# A nanobody against the helices and loops of a carrier domain

The surface covered by this nanobody was a stretch of helices and adjoining loops on a carrier domain-containing protein, where aromatic and aliphatic side chains lay among polar and charged ones. All structures and outcomes described here were computed, and none was measured.

Target sequence: MGLDTVELVICIEKEFAIHIADQDAAQIFTVGQLCAYIELCQFTAHGFAVASQDSIYRRVVQILVGEFGIPAKKINRSARFIDDLGLD

Starting nanobody: EVQLVESGGGLVQTGGSLRLSCTASGSISSFVEMGWYRQVPGTQYELVAGILDNGLAVYEDSVKGRFTISRDNAKNTLYLQMNSLKPEDTGMYYCAGEQYDSDPASWGQGTQVTVSS

In silico complex, binder last:
Amino acid sequence: MGLDTVELVICIEKEFAIHIADQDAAQIFTVGQLCAYIELCQFTAHGFAVASQDSIYRRVVQILVGEFGIPAKKINRSARFIDDLGLD
Amino acid sequence: EVQLVESGGGLVQTGGSLRLSCTASGSISSFVEMGWYRQVPGTQYELVAGILDNGLAVYEDSVKGRFTISRDNAKNTLYLQMNSLKPEDTGMYYCAGEQYDSDPASWGQGTQVTVSS
Repeated sequence: MGLDTVELVICIEKEFAIHIADQDAAQIFTVGQLCAYIELCQFTAHGFAVASQDSIYRRVVQILVGEFGIPAKKINRSARFIDDLGLD
Repeated sequence: EVQLVESGGGLVQTGGSLRLSCTASGSISSFVEMGWYRQVPGTQYELVAGILDNGLAVYEDSVKGRFTISRDNAKNTLYLQMNSLKPEDTGMYYCAGEQYDSDPASWGQGTQVTVSS
């Protein structure tokens, strides 16, 4: 995980009010994996998913576009943060 | 649409073990996430354990160290190994899987787990 990946983790933790352990973050490589992980964490924190999967995805895209300047057209659930989206 | 069928539930004494299986009608490699959920009637579903397509697992605190989730893509099967069972683990256990946003989540019919004191 590069510096931008660490900043992404912090943005996600703030947005979704969750904690992402460093060992878990190191194993999350795609946008889809991140969204799935967020949903699982919301289940453990609240006993049910607070946000729909669509809502989680849209909010992650907004962070990637707004905070990291990534063109929305590059973003899909299969996109890899480093290889496809250029995050370090 | 992928169909999920749970099995392996039953009656077991406190301290016992069970292994739940969830067999899919198609490939589970397309699921970015699969998980086991449980419910006691009149309560909300709670996540027991979830696993990503790369093997990253997340557990409810009350089952950590006792339960192990795993997936075998070659057999299109999700497993939950449940050890050191407690009466509090009693409930209906459901297998669920999620693909990409455009597909609805797939859920099984449930399998009953009853842990006697």

Residues are numbered sequentially along each chain, without an antibody numbering scheme. In the starting model, the nanobody's CDR1 lay against target Q33, A36 and L40, and its framework met L40 and F43. CDR2 covered the target from D24 to L40, while CDR3 reached target R77. Each variant was made from the template, the best design up to that point, and compared with it. All mutations are in the binder.

## 1. N54->R/Y100->L

The N54->R/Y100->L variant was dropped, as it was predicted to bind far worse. In the template, N54 of CDR2 hydrogen-bonded to the backbone of target Q27, and Y100 of CDR3 rested on target R77. The variant could not be placed reliably on the target. Arginine may have been too long for the backbone contact, and leucine lacked tyrosine's ring and hydroxyl, but the two effects could not be separated.

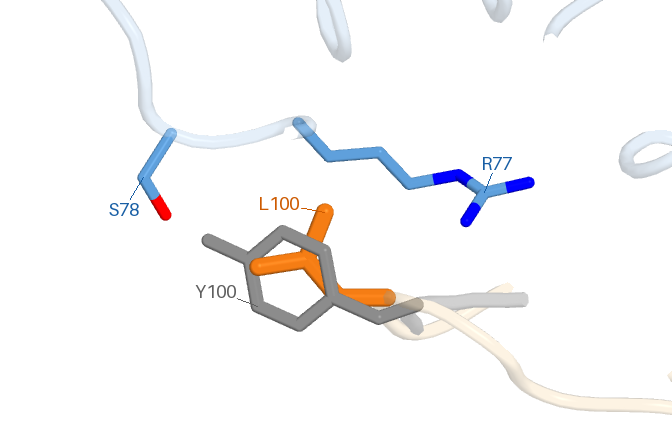
Y100->L near target R77 and S78, with the old side chain in gray, the new one in orange and target residues in blue. These views use one predicted model apiece and draw its polar contacts as dashes; the text counts only contacts that most of the models share.

## 2. E33->Q/G50->P

For E33->Q/G50->P, the bottom line was much poorer predicted binding. E33 of CDR1 had packed against target A36 and L40, close to the like charge of E39, while G50 of CDR2 only grazed L40. No dependable model of the complex emerged. Glutamine would have removed the repulsion with little change in shape, so suspicion fell on proline, which restricts the backbone where glycine leaves it free.

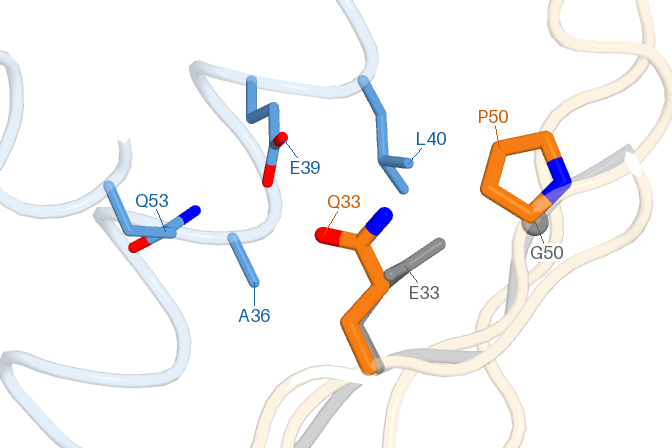
E33->Q/G50->P beside target A36, E39, L40 and Q53.

## 3. V32->I/L56->Y

When V32->I/L56->Y was introduced, the modelled complex was weaker. V32 of CDR1 had lain on target Q33 and A36, and L56 of CDR2 had nestled among target D24, Q27, I28 and Y37. Both replacements added bulk at sites already in contact. Crowding was a plausible cause, although the variant's position was too uncertain to show it.

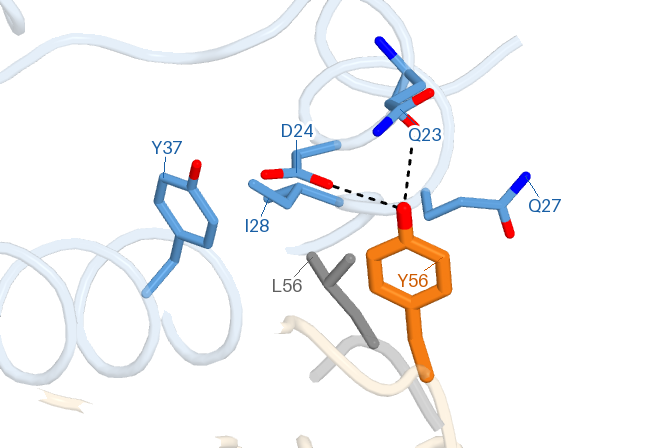
L56->Y among target Q23, D24, Q27, I28 and Y37.

## 4. N54->S/S102->R

The N54->S/S102->R variant was predicted to bind far better and became the template. Serine kept the hydrogen bond to the backbone of target Q27 and added packing against F29. Position 102 in CDR3 made no lasting contact as either serine or arginine. Elsewhere, binder Y100 gained a hydrogen bond to target T30 and contact with S78, and binder E33 no longer lay close to target E39. The shorter side chain at 54 may have let the nanobody settle more snugly, though an indirect contribution from R102 remained possible.

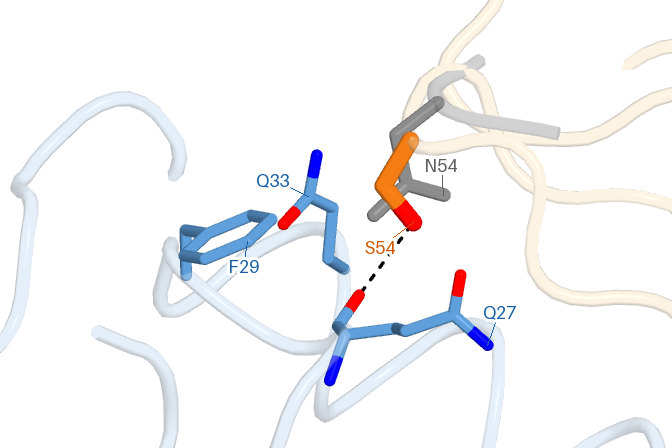
N54->S beside target Q27, F29 and Q33.

## 5. E33->G/Y100->F

The verdict on E33->G/Y100->F was a large loss of predicted binding. Glycine gave up the packing on target L40 and scarcely reached A36. Binder Y100 had hydrogen-bonded to target T30 and touched G32, R77 and S78, whereas phenylalanine retained only G32. A new contact between framework Q44 and target F48 evidently did not compensate for thinning the interface in two places.

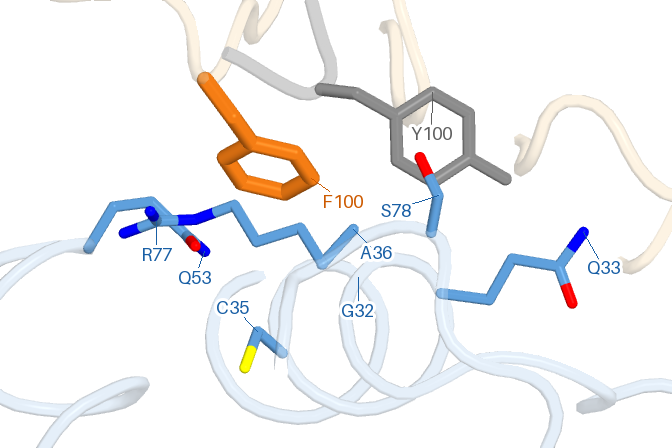
Y100->F with target G32, Q33, A36, R77 and S78 among the surrounding residues.

## 6. D103->N/A105->K

With D103->N/A105->K in place, the complex was predicted to be tighter, and both CDR3 mutations were carried forward. D103 had sat near the like charge of target D54, while the neutral asparagine made no persistent contact. Lysine, replacing an alanine that had not engaged the target, formed a salt bridge with target E39. Both changes suited this acidic part of the surface, and together they apparently outweighed the return of binder E33 to the vicinity of E39.

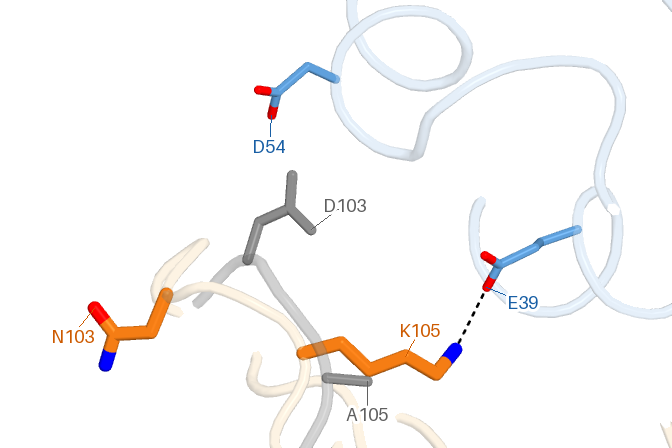
D103->N/A105->K opposite target E39 and D54.

## 7. S54->T/G55->L

The S54->T/G55->L variant was set aside, with weaker predicted binding. Threonine preserved both of serine's contacts, the bond to the backbone of target Q27 and the packing on F29. G55 had brushed Q27, and leucine found no stable partner. The contacts explained little. Glycine may have supported a CDR2 turn that leucine adopted less readily, or threonine's extra methyl may have fitted poorly.

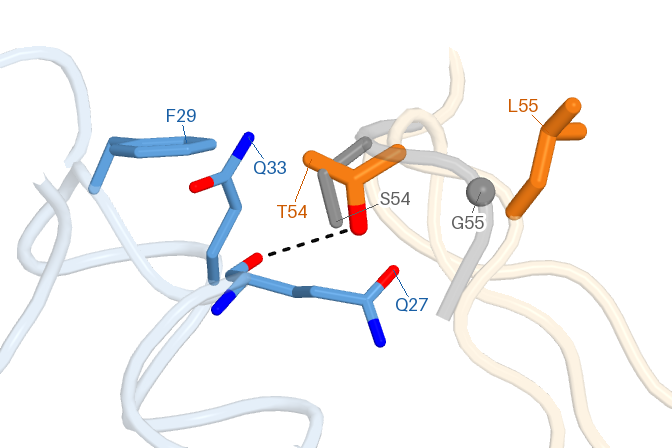
S54->T/G55->L near target Q27, F29 and Q33.

## 8. D53->S/V58->T

For D53->S/V58->T, the result was much poorer predicted binding. Within CDR2, D53 had hydrogen-bonded to target Q33, and V58 had packed on target Y37 and L40. The variant had no well-defined binding position. Serine may have fallen short of Q33, while threonine, though shaped like valine, would have brought a hydroxyl to a hydrophobic patch.

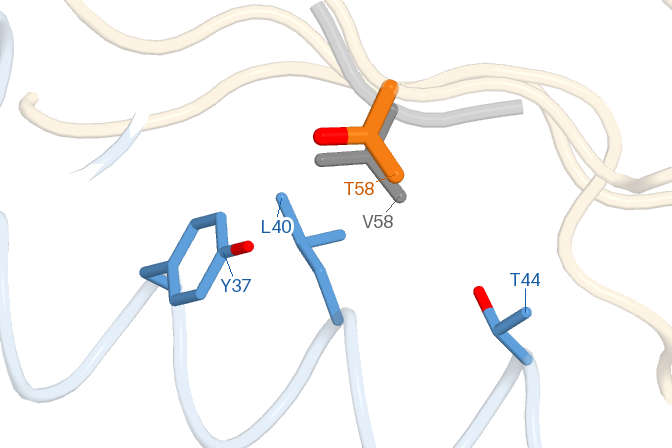
V58->T facing target Y37, L40 and T44.

## 9. Y100->F/K105->R

When Y100->F/K105->R was introduced, the modelled complex was far weaker. Arginine maintained the salt bridge with target E39. Phenylalanine still lay on target G32 and R77 but lost the hydrogen bond to T30 and the contact with S78. Because the change at 105 conserved both charge and partner, the missing tyrosine hydroxyl was the likelier cause, in agreement with variant 5.

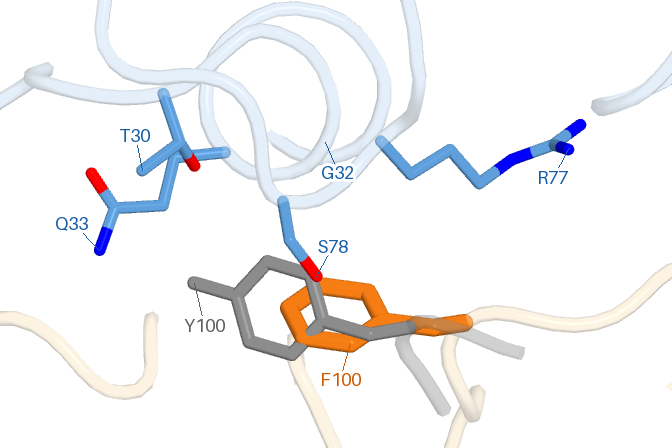
Y100->F beside target T30, G32, Q33, R77 and S78.

## 10. S54->R/Y100->R

The S54->R/Y100->R variant was discarded, its predicted binding being far worse. It replaced the serine at target Q27 and F29 and the tyrosine spanning target T30, G32, R77 and S78, and it yielded no trustworthy arrangement of the two proteins. As in variant 1, arginine may have been too large for position 54. At 100, it would also have brought a positive charge toward target R77.

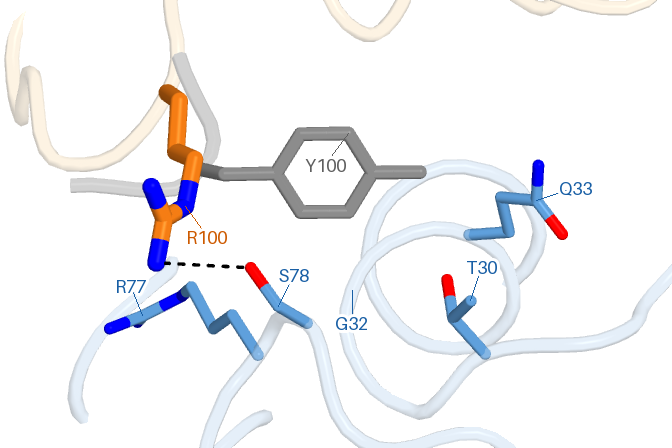
Y100->R near target T30, G32, Q33, R77 and S78.

## 11. S54->A/L56->F

The outcome for S54->A/L56->F was a steep fall in predicted binding. Alanine had no hydroxyl to offer the backbone of target Q27, and phenylalanine needed more room than leucine among target D24, Q27, I28 and Y37. The model could not settle on a placement. Neither change was isolated, but this result and variant 3 both suggested that an aromatic ring suited position 56 poorly.

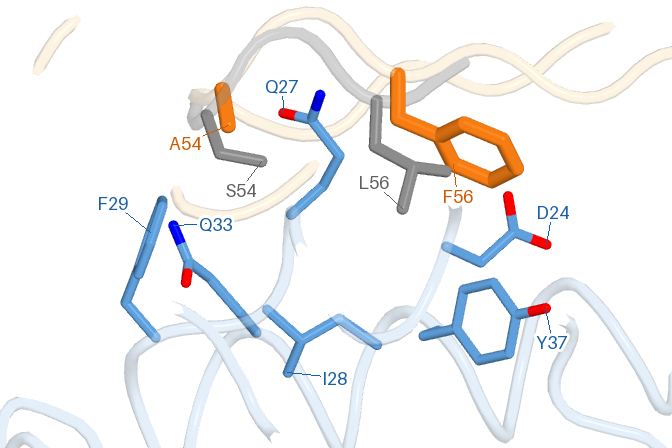
S54->A/L56->F beside target D24, Q27, I28, F29, Q33 and Y37.

## 12. L56->I/E98->R

Introducing L56->I/E98->R made the predicted complex far weaker. Isoleucine touched the same four target residues as leucine. In CDR3, arginine kept the packing of E98 on target Q53 and turned repulsion from E39 into a salt bridge. Binder L52 also gained contact with target Y37. However, binder E33 lost target L40, S54 lost F29, and Y100 lost S78. Either isoleucine's different branching or a second long cation at E39, alongside binder K105, may have shifted the nanobody. A locally attractive pairing did not ensure a better overall fit.

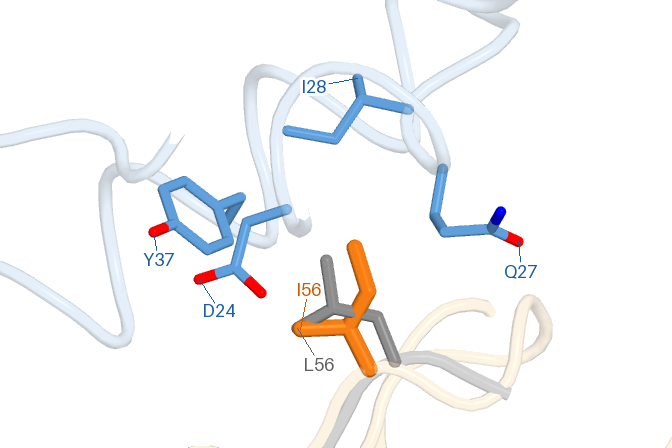
L56->I among target D24, Q27, I28 and Y37.

## 13. V32->D/Y100->F

The V32->D/Y100->F variant was predicted to bind far worse and was not retained. Valine had packed on target G32 and Q33, whereas aspartate, which is costly to bury, made no consistent contact. F100 lost the bond to target T30 and lay on A36, Q53 and R77. Binder L52 picked up target Y37, but D53 lost its bond to Q33, and S54 lost both Q27 and F29. The disturbance thus reached CDR2, suggesting that the whole nanobody had moved.

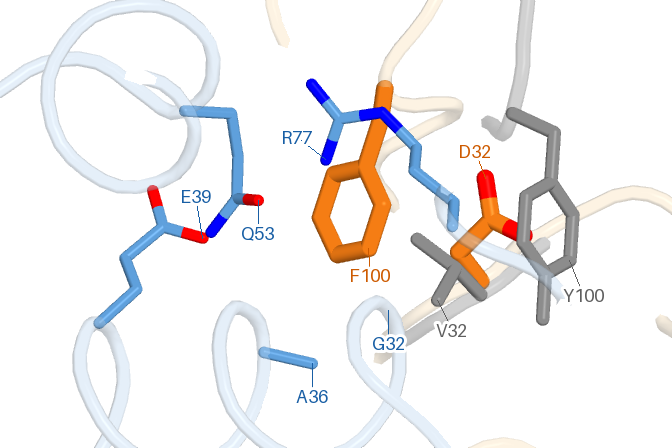
V32->D/Y100->F near target G32, A36, E39, Q53 and R77, with the old binder laid onto the new pose.

## 14. D53->E/G55->R

For D53->E/G55->R, the bottom line was sharply reduced predicted binding. Glutamate still hydrogen-bonded to target Q33, and arginine exchanged glycine's faint touch on target Q27 for no regular contact. These small differences did not account for the loss. The longer acid may have strained CDR2, or, as suggested by variant 7, the loop may have needed its glycine.

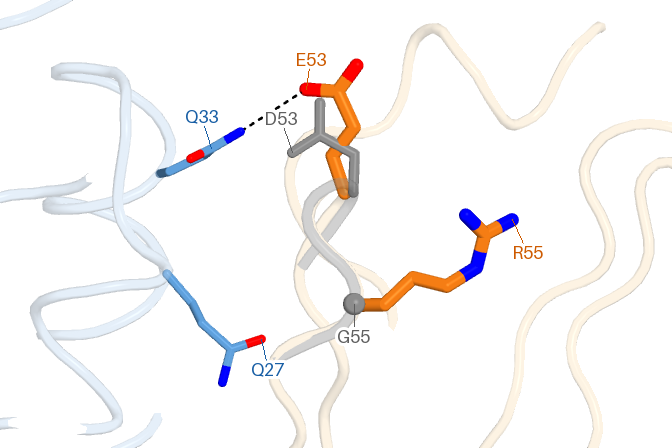
D53->E/G55->R beside target Q27 and Q33.

## 15. D53->Y/Q99->Y

When D53->Y/Q99->Y was introduced, the computed complex was much weaker. Q99 of CDR3 had not held any contact with the target, whereas D53 had supplied the hydrogen bond to target Q33. The variant's orientation was unresolved. A bulky ring probably could not reproduce the short aspartate's bond, although an effect of Y99 on the shape of CDR3 could not be excluded.

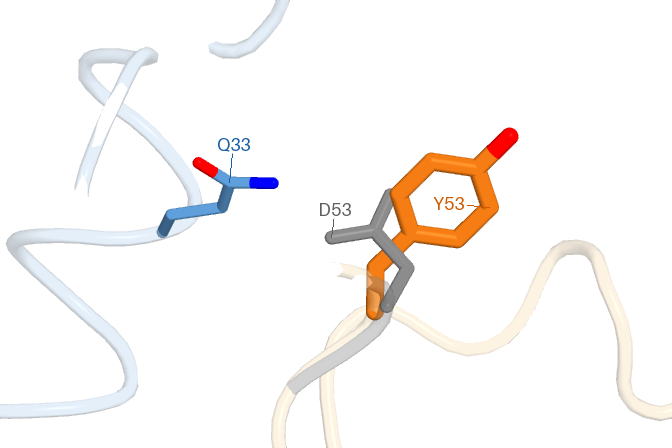
D53->Y next to target Q33.

## 16. E98->L/P104->Y

The E98->L/P104->Y variant was kept, with better predicted binding. Leucine retained the packing on target Q53 while removing a negative charge near E39. Neither proline nor tyrosine at 104 engaged the target steadily, but neighbouring N103 gained contact with target D54, and binder L52 lost A36. Unlike arginine in variant 12, leucine relieved the repulsion without adding another cation, which may explain the gain. Replacing proline may also have let CDR3 adjust.

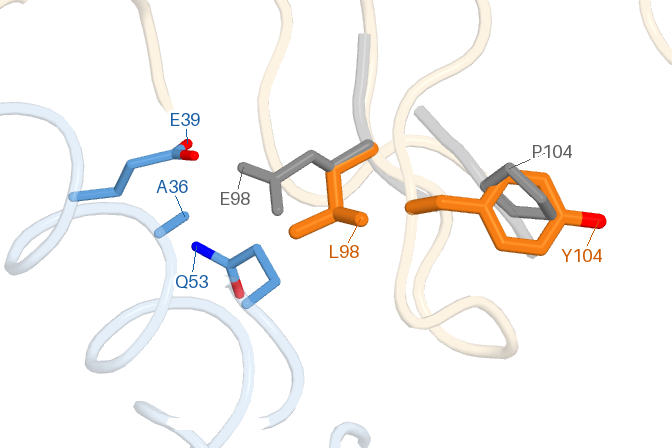
E98->L/P104->Y with target A36, E39 and Q53.

## The resulting design and the target's preferences

Variant 16 was the best design overall, with a confidently modelled interface and far better predicted binding than the start. It carried N54->S/E98->L/S102->R/D103->N/P104->Y/A105->K.

Final nanobody: EVQLVESGGGLVQTGGSLRLSCTASGSISSFVEMGWYRQVPGTQYELVAGILDSGLAVYEDSVKGRFTISRDNAKNTLYLQMNSLKPEDTGMYYCAGLQYDRNYKSWGQGTQVTVSS

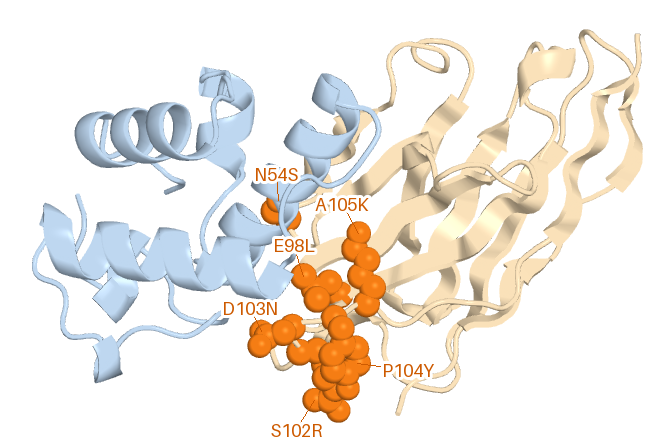
The whole final complex, with the target in pale blue, the binder in pale orange and side chains that differ from the start as orange spheres.

Since mutations always came in pairs, preferences at single positions remained inferences. The predictions favored a compact CDR2, with D53 bonding to target Q33, a small hydroxyl-bearing S54 at Q27 and F29, and glycine at 55. They also favored medium-sized aliphatic residues for packing: V32 on target G32 and Q33, L56 among D24, Q27, I28 and Y37, and V58 on Y37 and L40. The binder's framework Y37 and L47, never varied, covered target F43. Binder E33 still packed on target A36 and L40 despite the nearby charge of E39.

In CDR3, the predictions favored tyrosine at 100, which finally hydrogen-bonded to target T30 and Q33 and packed on R77 and S78. Every variant that replaced it fared far worse. Facing the target's acidic residues, they favored one lysine at 105 for E39, a neutral leucine at 98 on Q53, and asparagine at 103, which ended up bonding to both D54 and R77.

The changes to avoid, on these predictions, were removing the hydroxyl at 100, enlarging residues 53 to 56, replacing the CDR2 glycines, making 32 or 58 polar, and placing acidic CDR3 residues opposite target E39 and D54.